The target, a bacterial alpha/beta fold hydrolase, had this sequence: MRQILMLHGWGFPGAVYNTSLIDKLATDFEVRAPDRRGYGGNVDNGDSCEITRLDSPALLVGWSLGGLAALQLARRQPDMVTGLVLLATTPCFVNHLDWTFGMDNEVFDAFHKLVVDDPVTAMQQFVRLNAGRRPDGQSTVVLSDLSSKVTPYALQHGMSELAETDLRDVVTEIDQPVLLLHAADDRVVPATASSWLQENLPNARRFEFQTGGHAFFLQQADEVAEHIRAMA

The starting design, a 75-residue minibinder, had this one: SEELKKEIKKLRKKLRKLMEELEEVEEAMAEEEEPDEELDEQDSDIHQQIIITAYELLSVAQAYRAAEIAEAAQQ

This is the structural model for those sequences.
């Protein structure tokens, strides 16, 4: 049976995928959604990410920070990655002088400080940022609940990872088929970032949802599952 | 110390107003049949201002606590 490995984003464990999305894929695939260290059931210190090595070929689905991890894994183990589905993913999360498709540095720095000193407030604001133009109350409840299942250390480590990771020069090396899925109303990662990825990845297709925000797959699990199934 | 305390009060008031404004904008967005670009821009701007204001408040509150500790140590 073909394998799908689903990599979660910053602030939420693999259980973020425990909607109808995993159920729809599990009929035809062996689906795994592991927790990074310090998330969900993986409550160890979180200093290393066990999901950075594959033992067998898999299709990778990566959300946000998990999309960055998926790109890095595809580069590190190209023969083990059969393709990528990147959800709301950017090659470079924060702005630079030559990158204006990311989060404003002043906003990112303020949020990073809040994560360090008041993670409860930081996560409340982040859950709000994940909502799209027309918030789905159920999705917000799910995200709010899951946001309590991550350690402060893991949150801080993830913020450093987002601040320091820049894969713009690396993506030209990713030869696997890539499907980019993004919501137009994403307030965390501008949709223009995945348009840039489409233009710079050798073998990419892109589909844009009109709504759903950063966690658009929660409201649109059926359609996302069909996109993922077509990639496998 | 009194200056820092006044700044904390000012920033808390600003944050409260931003949260109220956000609620109003998002209620208006939920009632619209079609996306409204001006409301989308307002919503995004208010979210950013909330984050920045929360950071400023935290910074000033830390400075105030440090000043209070220093004053207590002199007694």

The site on the target was a helical stretch from Glu106 to Leu129, together with the loop residues Arg133, Arg134 and Arg187. The binder faced it with two helices and their connecting loop. Each round mutated the best binder so far, called the parent. Every structure and every effect on binding described here was computed, not measured.

Round 1 changed arginine 16 to alanine in the first helix and aspartate 45 to serine in the second. Neither original residue had steady contact with the target. Once both mutations were made, the predicted interaction was stronger, and the variant became the parent. The new residues made no steady contact either, although binder Ile50 now met target Gln125 and binder Ile52 left target Val107. The benefit was presumably indirect and could not be assigned to either mutation.

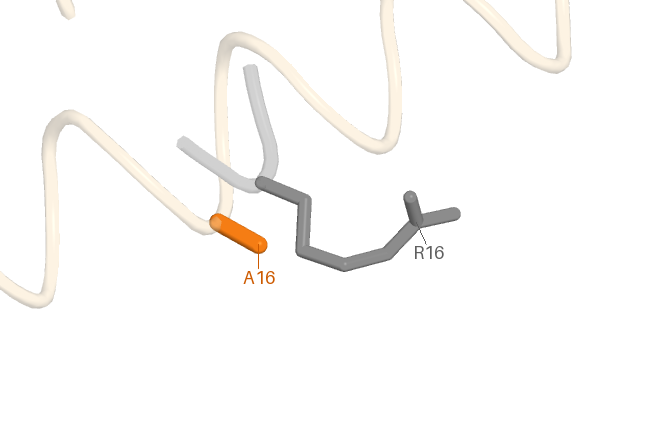
Arginine 16 to alanine, with no target residue near enough to draw; close-ups show old side chains in gray, new ones in orange and target residues in blue. Throughout, dashed lines are the polar contacts of just the one model drawn; a bond that most other predictions lack is treated as absent in the text.

Round 2 changed leucine 58 to lysine, where the second helix rested against target Asp117. The mutation was classed as neutral for predicted affinity, and the parent stayed. Lysine reached target Asp118 as well as Asp117 but formed no salt bridge, which may explain why its charge brought no advantage.

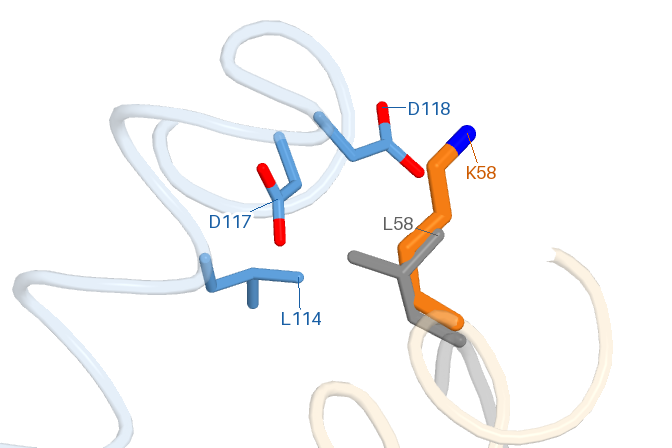
Leucine 58 to lysine, with target Leu114, Asp117 and Asp118.

Round 3 changed isoleucine 52 to valine and tyrosine 55 to phenylalanine, both in the second helix. The isoleucine had touched target Glu106, and the tyrosine lay on target Ala110 and Lys113. The pair was predicted to weaken binding greatly and was dropped. The variant could not be placed reliably on the target, so the cost might have come from the missing methyl group, the missing hydroxyl or both.

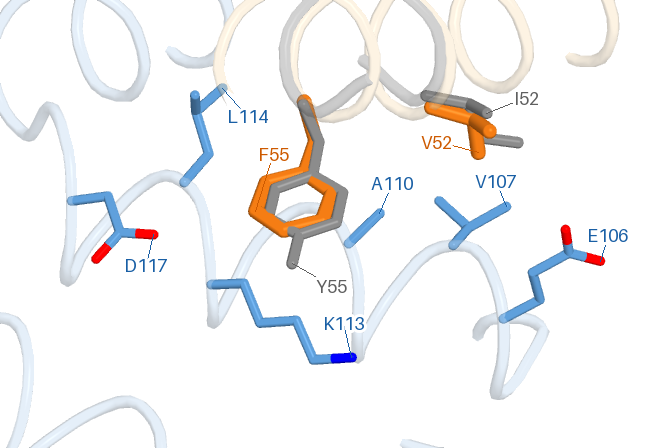
Isoleucine 52 to valine and tyrosine 55 to phenylalanine, with target Glu106, Val107, Ala110 and Lys113.

Round 4 changed isoleucine 50 to arginine and isoleucine 51 to proline. The former had contacted target Gln125, the latter target Ala110 and Phe111. With these mutations the modelled interaction was severely undermined, and the parent was retained. No dependable complex emerged. Proline lacks the backbone NH that a helix needs, making it a likely culprit, but arginine near the target's own arginines could also have hurt.

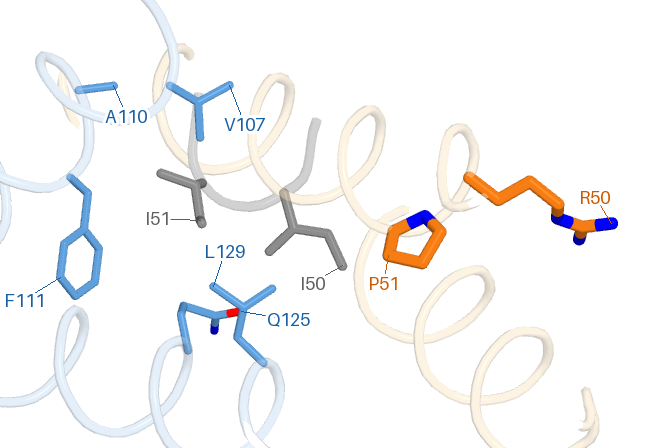
Isoleucine 50 to arginine and isoleucine 51 to proline, laid onto the parent's pose, with target Ala110, Phe111 and Gln125.

Round 5 changed aspartate 40 to asparagine, early in the second helix, where the aspartate formed a salt bridge with target Arg133. The mutation was judged to reduce predicted affinity and was discarded. The binder's placement became uncertain. Asparagine has nearly the shape of aspartate without its charge, so the charge probably mattered.

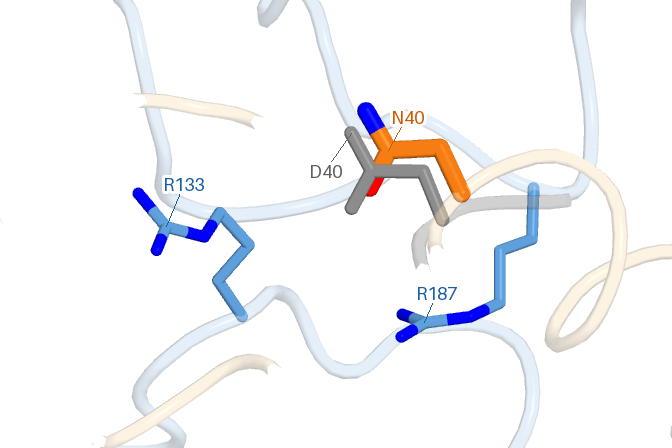
Aspartate 40 to asparagine, with target Arg133 and Arg187.

Round 6 changed isoleucine 52 to methionine, again at the contact with target Glu106. The calculation predicted weaker binding, and the parent stood. There was no trustworthy model of the new contacts. Isoleucine's particular shape may have suited this spot better than a longer, more flexible chain, a reading also compatible with the valine variant of round 3.

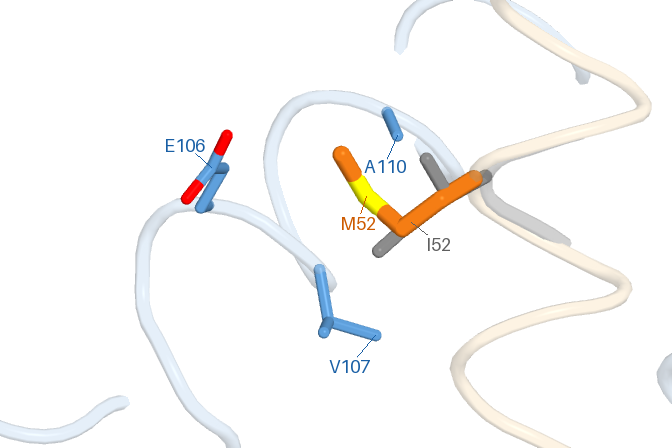
Isoleucine 52 to methionine, with target Glu106, Val107 and Ala110.

Round 7 changed aspartate 43 to glutamate and leucine 58 to tryptophan. In the second helix, the aspartate had paired with target Arg187 and the leucine had touched target Asp117. Once both were replaced, the predicted interaction was much poorer, and the variant was set aside. Its position on the target was unresolved. Either the longer acid or the bulky ring might have disturbed the fit.

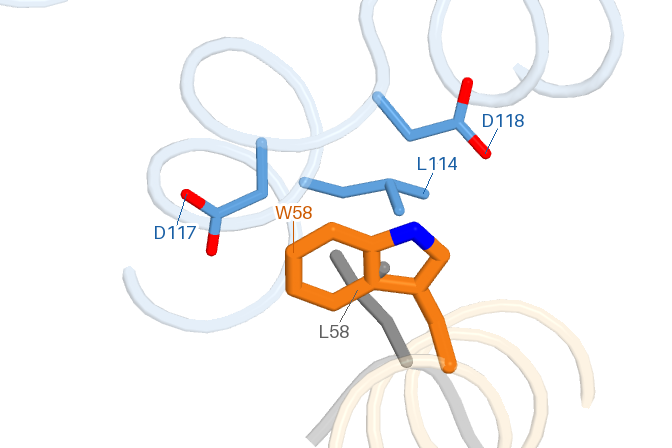
Leucine 58 to tryptophan, with target Leu114, Asp117 and Asp118.

Round 8 changed isoleucine 50 to aspartate and leucine 58 to tyrosine, at the contacts with target Gln125 and Asp117 respectively. The pair was rated as sharply lowering predicted affinity and was not kept. No reliable binding arrangement was found. Position 58 had accepted a slender lysine, so rings may have been too bulky there. Alternatively, position 50 may have tolerated neither sign of charge; these paired mutations could not separate the explanations.

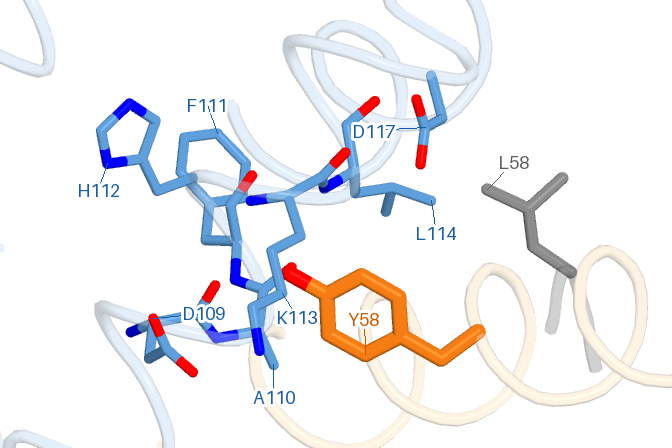
Leucine 58 to tyrosine, laid onto the parent's pose, with target Lys113, Leu114 and Asp117.

Round 9 changed alanine 30 to leucine and isoleucine 51 to methionine. The alanine, in the first helix, had only grazed target Arg133 and Arg134, while the isoleucine sat against target Ala110 and Phe111. Binding was predicted to weaken greatly, so the parent remained. The modelled complex was too uncertain to read. Crowding near the arginines and a poorer fit on the hydrophobic patch were both plausible.

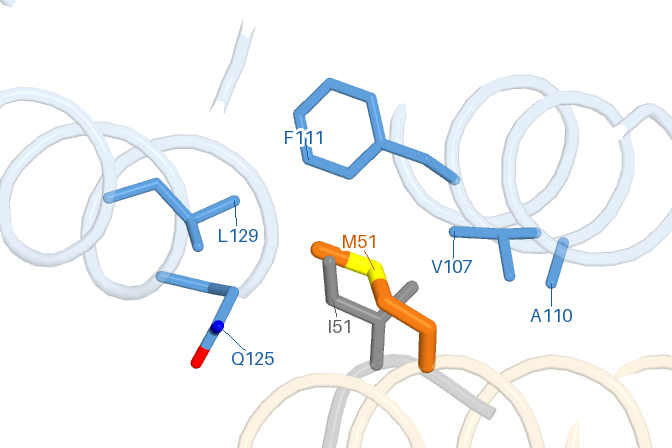
Isoleucine 51 to methionine, with target Val107, Ala110, Phe111 and Leu129.

Round 10 changed glutamate 33 to lysine in the connecting loop, which brushed target Arg134 at this position. With the charge reversed, the predicted interaction was essentially preserved, and the parent was unchanged. Lysine made the same marginal contact, suggesting that this side chain was too peripheral for its charge to count.

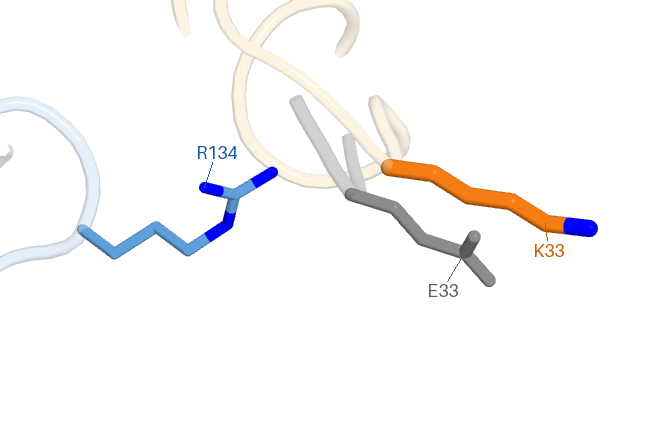
Glutamate 33 to lysine, with target Arg134.

Round 11 changed serine 44 to phenylalanine, at a second-helix position with no steady target contact. The mutation enhanced predicted affinity and was carried forward. The ring packed against target Arg187, whose long chain and flat, charged end make a good partner for an aromatic group. That apparently outweighed losing binder Glu32's backbone hydrogen bond to target Arg134 and binder Ile50's contact with target Gln125.

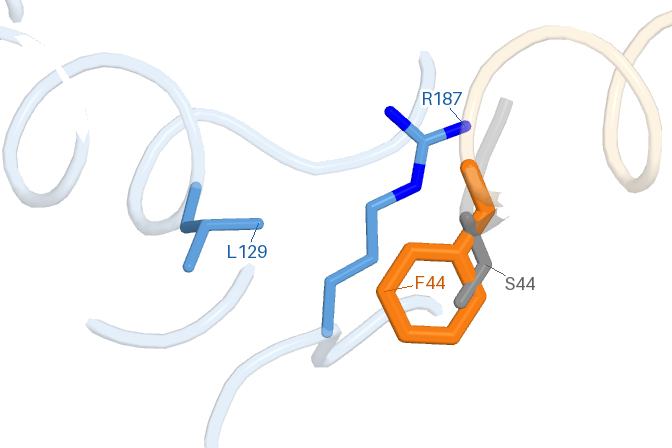
Serine 44 to phenylalanine, with target Leu129 and Arg187.

Round 12 changed proline 35 to aspartate in the loop and glutamine 62 to methionine in the second helix. The proline had rested on target Arg133, and the glutamine had scarcely reached target Asp117. The pair was predicted to weaken binding and was dropped. Yet the aspartate added a salt bridge to Arg133, while the methionine stayed marginal. Binder Met19 also met target Arg128, and binder Glu32 regained its hydrogen bond. These contacts did not explain the decline.

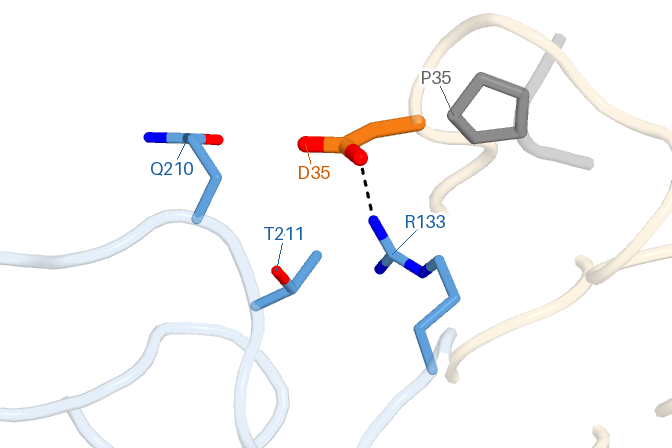
Proline 35 to aspartate, with target Arg133, Gln210 and Thr211.

Round 13 changed aspartate 43 to glutamate, this time alone, at the salt bridge with target Arg187. Once the acid was lengthened, the modelled interaction was weaker, and the parent was kept. The bridge survived, and contacts even appeared from binder Leu22, Asp40 and Ile50 to target Arg128, Arg187 and Gln125 respectively. The contacts therefore gave no explanation. A more flexible side chain may have cost more to hold in place, which could also have contributed in round 7.

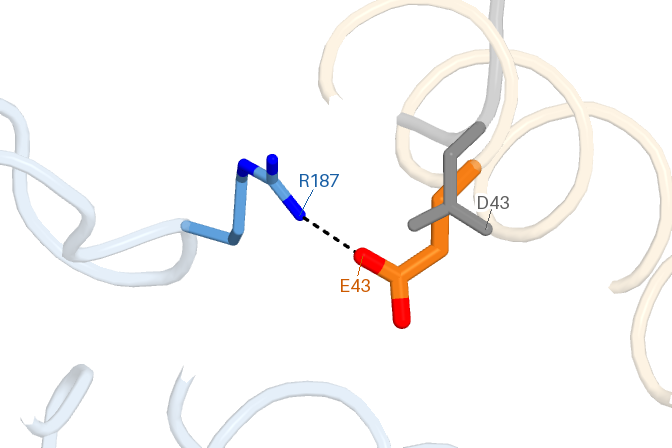
Aspartate 43 to glutamate, with target Arg187.

Round 14 changed proline 35 to aspartate and alanine 54 to threonine. The loop proline lay against target Arg133, and the alanine, in the second helix, against target Leu114. The combination raised predicted affinity and became the parent. The aspartate formed salt bridges with target Arg133 and Arg134, and binder Asp40 gained a backbone hydrogen bond to target Arg187. Threonine, which carries both a methyl and a hydroxyl, kept the Leu114 contact and hydrogen-bonded to target Gln125. Since Asp35 had also appeared in the weaker variant of round 12, threonine was a plausible contributor, but neither mutation was tested alone.

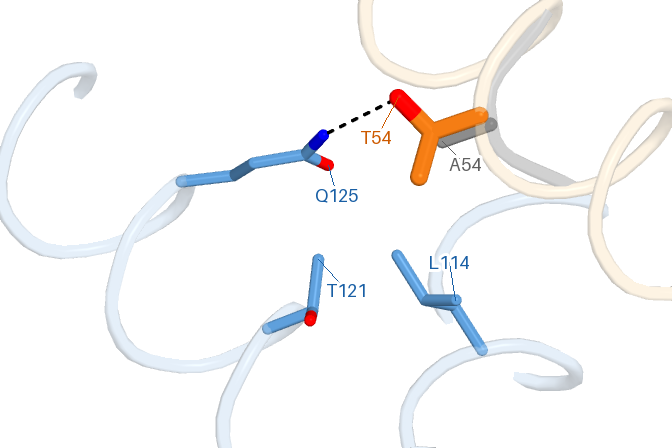
Alanine 54 to threonine, with target Leu114, Thr121 and Gln125.

Round 15 changed histidine 47 to methionine in the second helix, where the histidine only lightly touched target Arg128, Leu129 and Arg187. The mutation was predicted to strengthen binding and was adopted. Methionine settled against Arg128 and Leu129, although binder Asp40 lost its new backbone hydrogen bond. A flexible, nonpolar chain probably matched the leucine and the arginine's hydrocarbon stem better than a polar ring had.

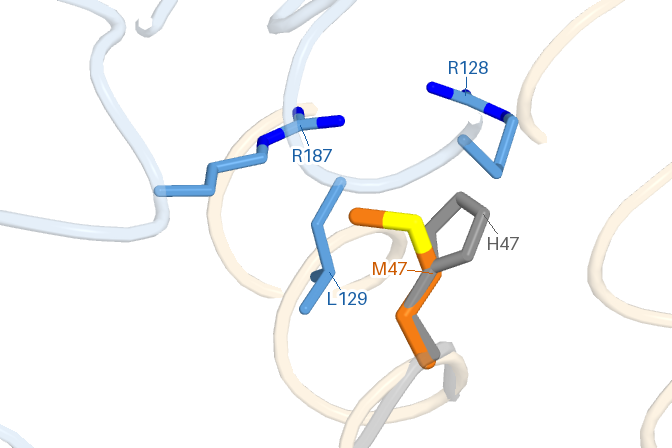
Histidine 47 to methionine, with target Arg128, Leu129 and Arg187.

That variant was the best overall, with a confidently modelled interface and far better predicted binding than the start. It carried Ala16, Asp35, Phe44, Ser45, Met47 and Thr54, and its sequence was: SEELKKEIKKLRKKLAKLMEELEEVEEAMAEEEEDDEELDEQDFSIMQQIIITTYELLSVAQAYRAAEIAEAAQQ

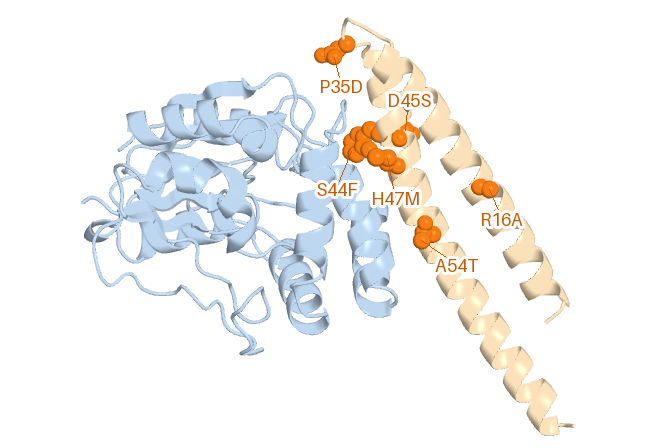
The final complex, with the target in pale blue, the binder in pale orange and side chains differing from the start as orange spheres.

For this target, the predictions favored a binder with acids facing the arginines and close packing along the helical surface. In the best design, binder Glu26 paired with target Arg128, while binder Asp35, Asp40 and Asp43 engaged the target's loop arginines, Arg133, Arg134 and Arg187. Position 40 appeared to need its charge, and position 43 the shorter acid. Beside them, the predictions favored an aromatic ring at 44 against target Arg187 and a flexible hydrophobic chain at 47 against target Arg128 and Leu129.

Farther along, binder Ile51, Ile52 and Tyr55 covered the target from Glu106 to Lys113 and were best left unchanged, while Thr54 suited the mixed surface of target Leu114 and Gln125. Binder positions 33 and 58 tolerated lysine without gain. The predictions argued against asparagine at 40, glutamate at 43 and methionine at 52. On the weaker evidence of paired mutations, they also discouraged proline or methionine at 51, charge at 50, added bulk at 30 and aromatic rings at 58.